Interviewer: The binder covers a largely helical surface of an HTH arsR-type domain-containing protein, where hydrophobic side chains lie among charged ones.

The target is: MKIDDAAARLEALGNPTRLRIYRALVRAGHAGMPVGRLQDRLRIPASTLSHHVKALVSVGLISQVREGTTLICHAQYDTMQGLVDFLAAECCADETECKEAKTAA

The starting design, a 68-residue minibinder, is: MSRERARRLIRAARRVLRRLRRSGRLGPGSERAAEALFEIYYIAQMKLDGASDEEIERAWREFDEARR

Folding the sequences together gives this model.
Amino acid sequence: MKIDDAAARLEALGNPTRLRIYRALVRAGHAGMPVGRLQDRLRIPASTLSHHVKALVSVGLISQVREGTTLICHAQYDTMQGLVDFLAAECCADETECKEAKTAA
Amino acid sequence: MSRERARRLIRAARRVLRRLRRSGRLGPGSERAAEALFEIYYIAQMKLDGASDEEIERAWREFDEARR
Repeated sequence: MKIDDAAARLEALGNPTRLRIYRALVRAGHAGMPVGRLQDRLRIPASTLSHHVKALVSVGLISQVREGTTLICHAQYDTMQGLVDFLAAECCADETECKEAKTAA
Repeated sequence: MSRERARRLIRAARRVLRRLRRSGRLGPGSERAAEALFEIYYIAQMKLDGASDEEIERAWREFDEARR
């Protein structure tokens, strides 16, 4: 994952409402959550939810799948893993001495 | 992944993101995003490991209380 991609994804998650969306979708698991159910849980206007969902989709943190007349939102676990890995690598780069001093197998 | 490793990663990530924020590269919510990301990642692992909804809800509450 490149730094520009990581920065865009972190900035998208830096909004409290988008964090709540992302947490709800992760809690739902691989099955995801219909957008209407997500709205009910968050208790925000439909237009507000649509804005935030689009922002998360645009950076690949979530996806939407159409099933009939319903949009199902899914957390993108590959993107989450990549962002976690990016941050972990940045931490190690800043603490090279601490990394080399690891004694446990 | 253990809870202890997840919390260590959260602390380390906060230091890196704080540096980037001070340089003006990231918005003010980026530290919050990094904390939330590792908490969410931990919950995702619990869910995949078959943790109950009650166990997951308790973990969320613990993270929210610790964040204060």

How do they meet?

Designer: The binder's first helix lies against target Glu90 and Cys91. Its second crosses hydrophobic target residues including Leu10, Leu13, Met80 and Val84, and its third faces target Arg23 and Arg27. All the structures and binding changes here are computed, not measured. Each trial starts from the best design so far, the baseline.

Interviewer: Might V16T/S30A make this a weaker binder?

Designer: Stronger, in fact, by prediction, so it becomes the baseline. Binder Thr16 keeps valine's contact with target Glu90 and adds a hydrogen bond to the Cys91 backbone. In helix 2, Ala30 rests on target Leu10, where serine had no steady partner. Either substitution could be responsible.

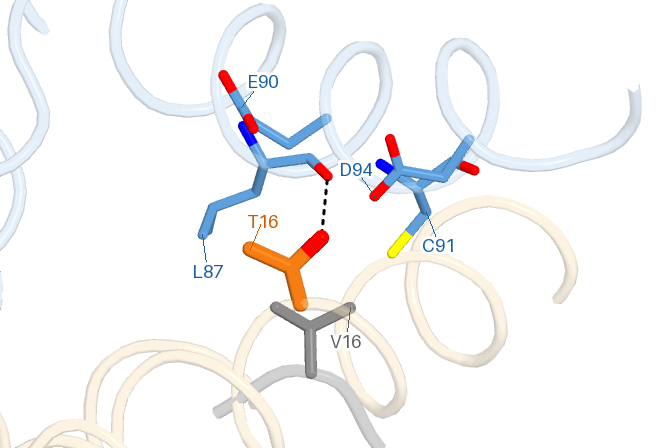
V16T, with the old side chain gray, the new one orange, and target Leu87, Glu90, Cys91 and Asp94 blue. Throughout, dashed lines are the polar contacts of just the one model drawn; the text follows the consensus of the predictions, so the two can differ.

Interviewer: Would R19A/E57L be a step backward?

Designer: More like standing still, the model says, so the baseline stays. Binder Arg19 only grazes the target, leaving little to lose. Binder Leu57 trades a salt bridge with target Arg27 for packing, while binder Asp53 takes over the bridge, perhaps compensating.

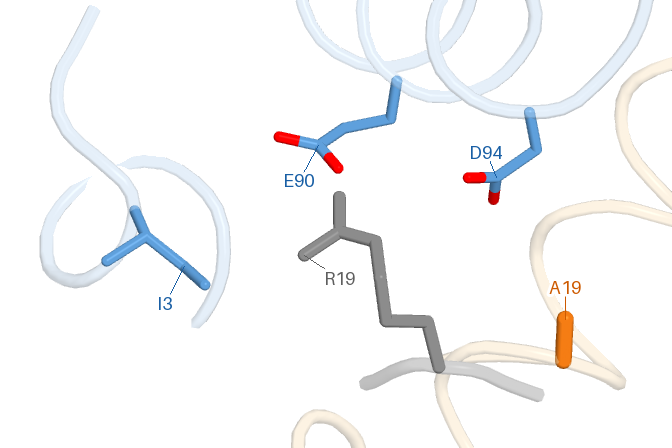
R19A beside target Ile3, Glu90 and Asp94.

Interviewer: Is binding better after R25K/A30R/Y41F, or not?

Designer: It's predicted to be worse, so none is kept. The model cannot place this variant reliably, leaving no new contacts to interpret. Arginine may be too bulky where binder Ala30 meets target Leu10, but the trial doesn't isolate that.

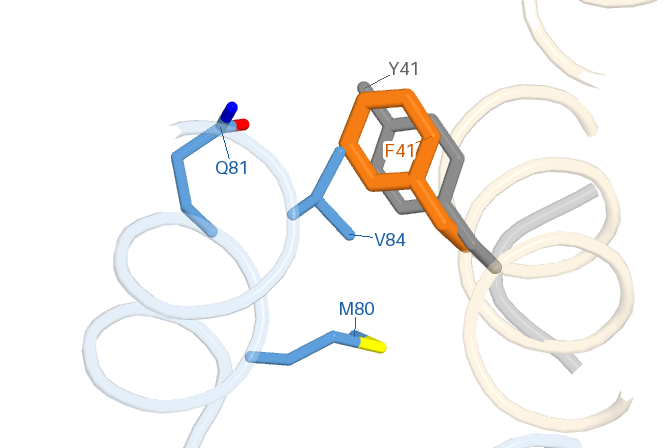
Y41F beside target Met80, Gln81 and Val84.

Interviewer: So with G29L/A33G/F38V, does binding go down?

Designer: No, predicted binding goes up, and all three carry forward. In helix 2, Leu29 reaches target Glu11 and Gly14, Gly33 eases off target Leu10 and Leu13, and Val38 gives up phenylalanine's contacts with target Val84 and Leu87. Smaller side chains may let neighbors settle in: binder Ala13 now meets target Leu87, and binder Leu37 meets target Leu10 and Leu13.

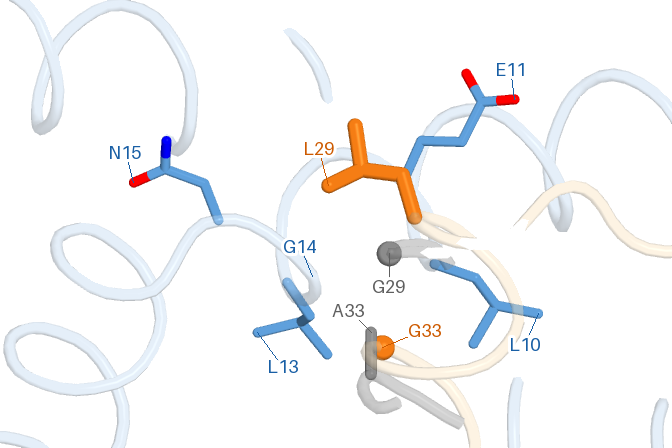
G29L/A33G beside target Leu10, Glu11, Leu13 and Gly14.

Interviewer: Does R32L/A34L/E57P bind less well than the baseline?

Designer: Yes, less well in the model, and it is dropped. Binder Leu34 makes less contact with target Leu10 than alanine does, despite its size. Pro57 loses the salt bridge to target Arg27 and may distort helix 3, where Trp60 leaves target Arg23.

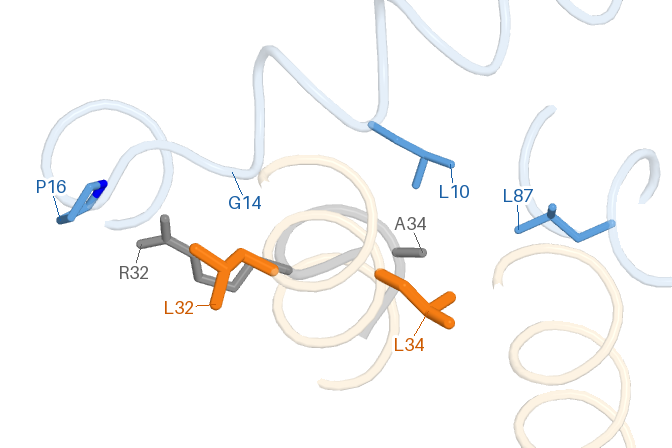
R32L/A34L beside target Leu10, Gly14, Pro16 and Leu87.

Interviewer: Can you tell me whether A30G/L48Y weakens the binder?

Designer: Yes, it's expected to be weaker, so the baseline stands. Binder position 30 skims target Leu10 and Glu11 either way, but binder Leu37 and Leu29 lose their respective packing on those residues. Binder Tyr48 also loses leucine's faint contact with target His30. Glycine may loosen the helix here.

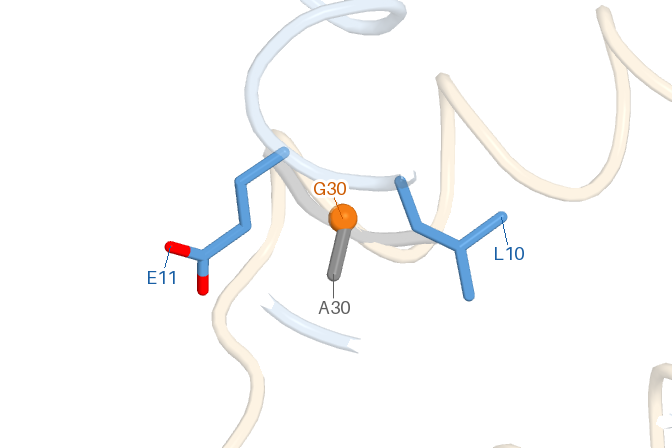
A30G beside target Leu10 and Glu11.

Interviewer: Would L17M/Y41V set the binder back?

Designer: Yes, computed binding worsens, and neither is kept. Binder Met17 gains contact with target Leu10. Binder Val41 still meets target Met80 and Val84, but loses tyrosine's packing and hydrogen bond with Gln81, suggesting that valine is too short.

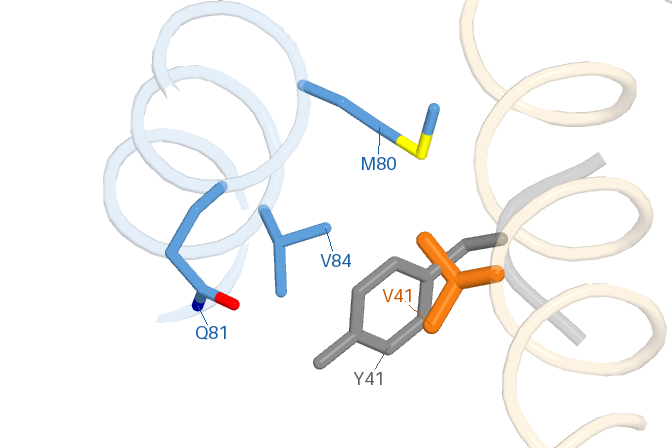
Y41V beside target Met80, Gln81 and Val84.

Interviewer: Does R32S/Y41R improve binding, or not?

Designer: Predicted binding is about unchanged, and the baseline stays. Binder position 32 just brushes target Gly14 before and after. Binder Arg41 lies against target Met80 and Val84 and hydrogen-bonds to Gln81, so a long side chain can apparently stand in for the ring.

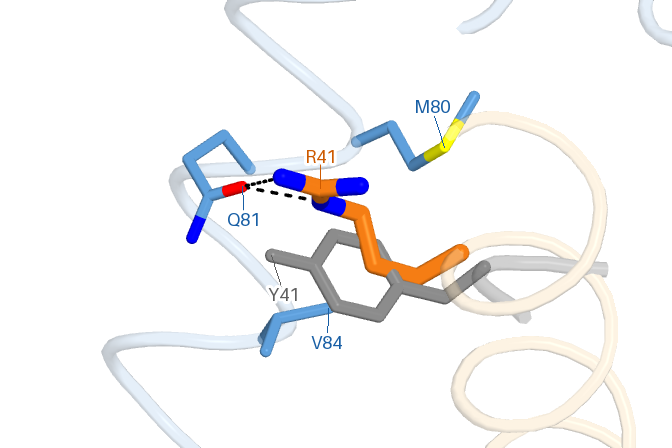
Y41R beside target Met80, Gln81 and Val84.

Interviewer: If I introduce G33D/I56Y, does binding drop?

Designer: Yes, it's predicted to drop, so both are discarded. Binder Asp33 gains a hydrogen bond to the backbone of target Gly14, as binder Tyr56 does with target Val26 and Arg27. However, binder Ala34 and Leu37 come off target Leu10. Crowding a charge against target Leu13 may cost more than those bonds repay.

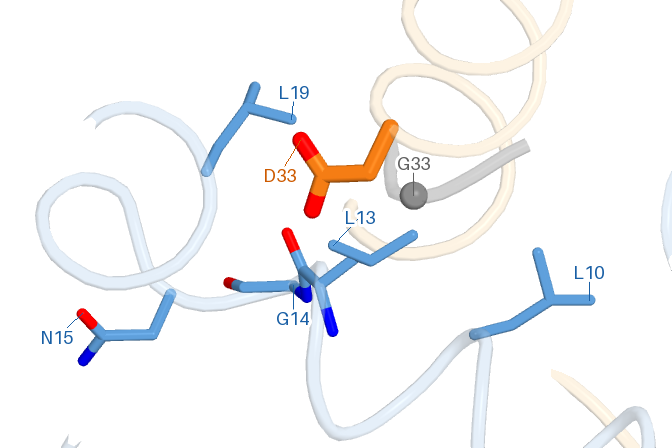
G33D beside target Leu10, Leu13, Gly14 and Leu19.

Interviewer: Does the T16N/R32Y variant bind less well?

Designer: No, about as well by prediction, leaving the baseline in place. Binder Asn16 hydrogen-bonds to the target backbone at Leu87 and Glu90, much as threonine does at Leu87 and Cys91. Binder Tyr32 settles against target Gly14 and Leu19, but binder Leu29 leaves that glycine, possibly an even trade.

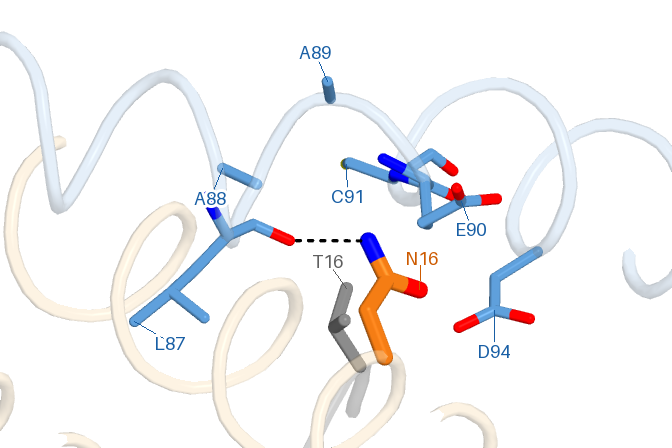
T16N beside target Leu87, Glu90 and Cys91.

Interviewer: I wonder whether T16S/L29K/Y41F makes a weaker binder.

Designer: Just an equivalent one in the model, so it isn't adopted. Binder Ser16 preserves threonine's hydrogen bonds, and binder Lys29 keeps target Glu11 while losing Gly14. Binder Phe41 retains the ring's packing without the hydrogen bond to target Gln81, which suggests that bond is dispensable.

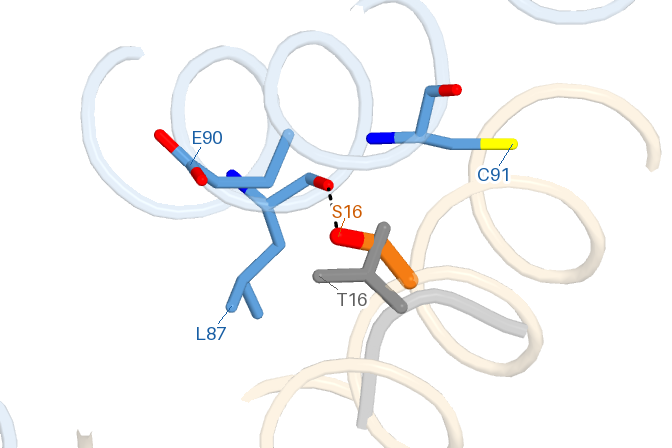
T16S beside target Leu87, Glu90 and Cys91.

Interviewer: Would R11E/A34G be a step backward?

Designer: No, a large predicted step forward, and the new baseline. Binder position 11 has no steady target contact either way, and binder Gly34 touches target Leu10 less than alanine does. Elsewhere, binder Leu17 gains target Leu87 and binder Arg25 gains target Ile3, while binder Leu37 loses target Val84. The helices may seat differently, but these contacts don't explain so large a gain.

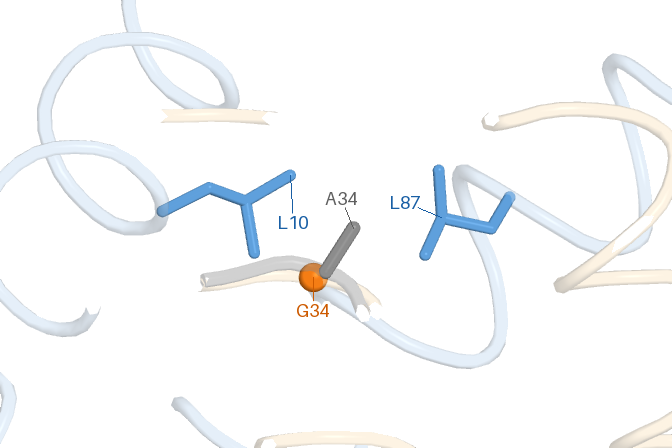
A34G beside target Leu10 and Leu87.

Interviewer: Is binding better after T16I/L26I/A30P?

Designer: No, it's computed to be far worse, and the baseline stays. No trustworthy arrangement emerges, so I can only infer causes. Isoleucine lacks the hydroxyl that binder Thr16 offers the target backbone, and Pro30 could disturb helix 2 beside target Leu10 and Glu11.

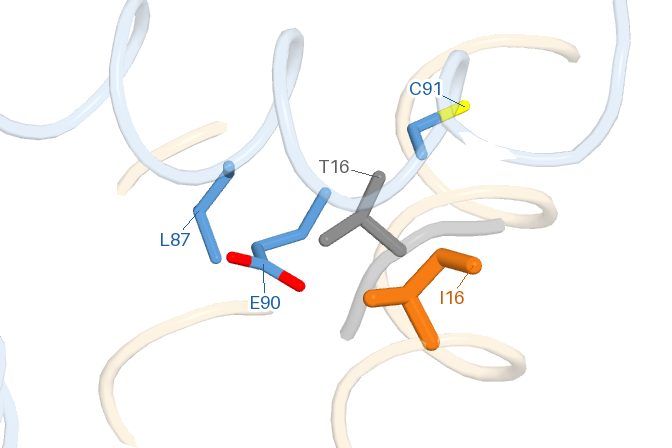
T16I beside target Leu87, Glu90 and Cys91.

Interviewer: With L20F/Y41F, does binding go down?

Designer: No, it holds steady in the prediction, and neither carries forward. Binder Phe20 keeps leucine's contact with target Ile3 and adds Glu90. Binder Phe41 again covers target Met80, Gln81 and Val84 without a hydrogen bond, supporting the idea that reach and packing matter most there.

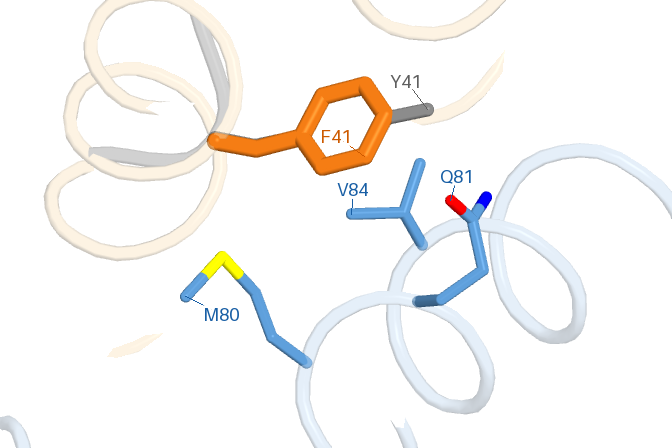
Y41F beside target Met80, Gln81 and Val84.

Interviewer: Does K47E/D53E bind less well than the baseline?

Designer: No, it's predicted to bind far better and becomes the baseline. Neither glutamate has a steady target contact, and binder Lys47's hydrogen bond to the target Arg27 backbone disappears. However, binder Ala12, Leu37 and Trp60 gain packing on target Ala88, Tyr22 and Val26, respectively, and binder Arg67 no longer sits near the like charge of target Arg23. A more negative binder may suit these target arginines.

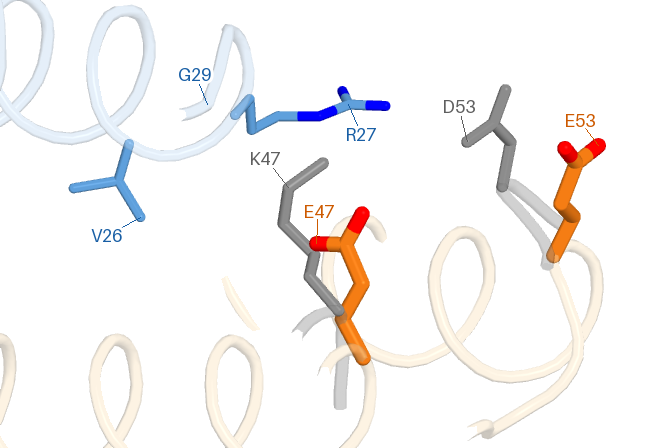
K47E/D53E beside target Val26, Arg27 and Gly29.

Interviewer: Might L29H/A30I weaken the binder?

Designer: Yes, greatly, according to the model, so both are dropped. Binder His29 only skims target Glu11 and Gly14, where leucine packs. Binder Ile30 keeps alanine's partners, but its bulk may wedge the surfaces apart, since binder Leu20 and Leu26 lose target Ile3 and Ala7.

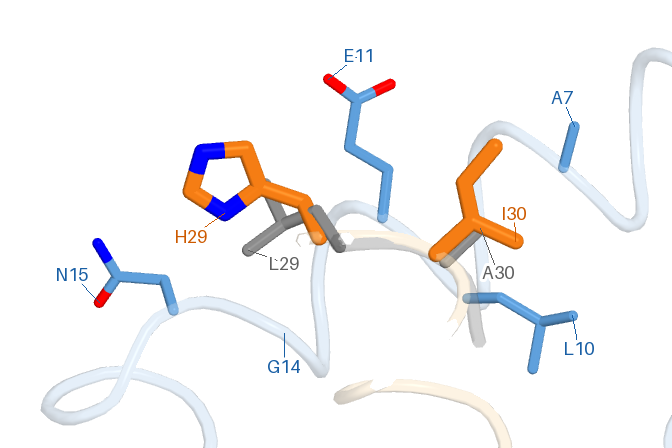
L29H/A30I beside target Ala7, Leu10, Glu11 and Gly14.

Interviewer: Would A36P/E57Q be a setback?

Designer: Yes, predicted binding worsens sharply, and the baseline stands. Binder Pro36 loses alanine's contact with target Leu19, binder Gln57 loses the salt bridge to target Arg27, and the whole binder shifts. Proline interrupts backbone hydrogen bonding in mid-helix, making it a plausible culprit, though the lost charge may matter too.

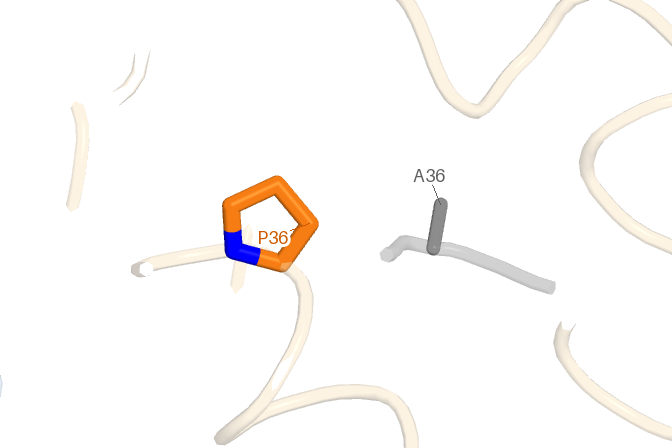
A36P, with the old binder laid onto the new pose and no target residue near enough to draw.

Interviewer: Is binding better after L17F/R25Q/Q45A, or not?

Designer: It's expected to be far worse, so none is kept. Binder Phe17 still meets target Leu87, but Gln25 in the loop loses arginine's contact with target Ile3, and binder Ala45 no longer grazes target Gln81. Binder Leu9 also leaves target Ala88. These modest losses don't clearly account for the size of the drop.

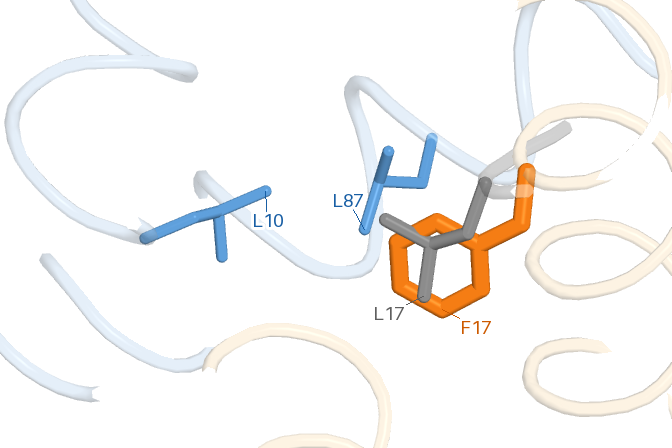
L17F beside target Leu10 and Leu87.

Interviewer: So if I introduce L17M/R19H, does binding fall?

Designer: No, computed binding holds steady, and so does the baseline. Flexible binder Met17 preserves the contact with target Leu87. Binder His19 exchanges arginine's hydrogen bond to the target Glu90 backbone for packing on Cys98. Gains and losses elsewhere may cancel.

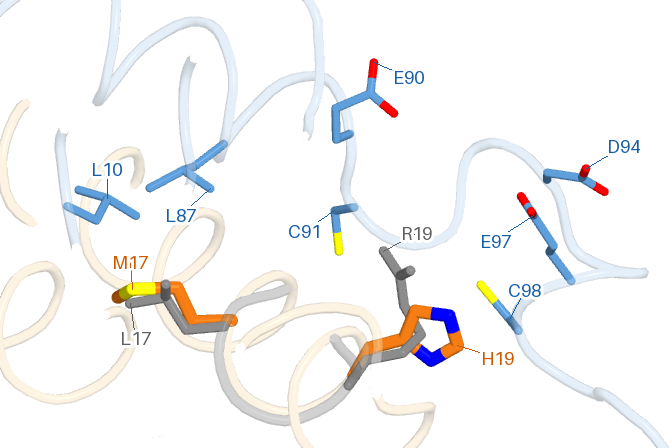
L17M/R19H beside target Leu87, Glu90 and Cys98.

Interviewer: Which design comes out best overall?

Designer: The one carrying R11E/V16T/G29L/S30A/A33G/A34G/F38V/K47E/D53E, which is predicted to bind far better than the start, with a confidently modelled interface.

Its sequence is: MSRERARRLIEAARRTLRRLRRSGRLGPLAERGGEALVEIYYIAQMELDGASEEEIERAWREFDEARR

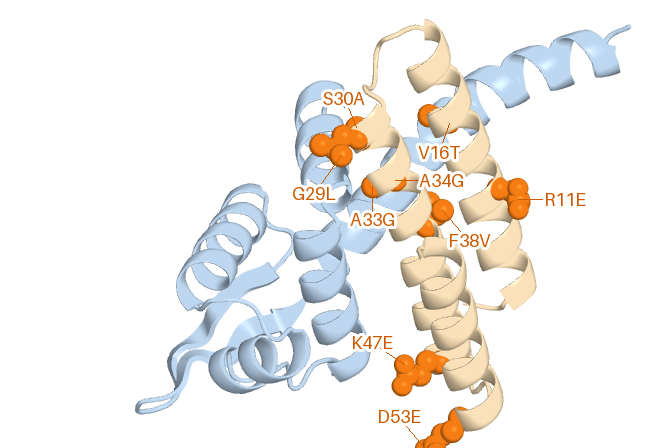
The final complex, with the target pale blue, the binder pale orange, and side chains that differ from the start as orange spheres.

Interviewer: What does this target want from a binder?

Designer: The substitutions come in groups, so individual preferences are inferences. In helix 1, the predictions favor hydrophobic Leu9, Ala12, Ala13 and Leu17 along the target's Val84 to Cys91 stretch. Binder position 16 suits a small hydrogen-bond donor: threonine, serine or asparagine.

In helix 2, they favor small residues near target Leu10, namely Ala30, Gly33 and Gly34. Around these, binder Leu29, Ala36, Leu37 and Ile40 supply packing, while Arg25 and Leu26 in the loop cover target Ile3 and Ala7. Binder position 41 seems to need enough reach to span target Met80, Gln81 and Val84, which tyrosine, phenylalanine and arginine provide.

Near target Arg23 and Arg27, they favor an acidic binder surface, with salt bridges from Asp64 and Glu57 and aromatic packing from Trp60 and Phe63.

They disfavor variants with proline in the binder's helices, bulk at positions 30 and 34, aspartate at 33 or valine at 41, and those that gain hydrogen bonds at the expense of packing on target Leu10.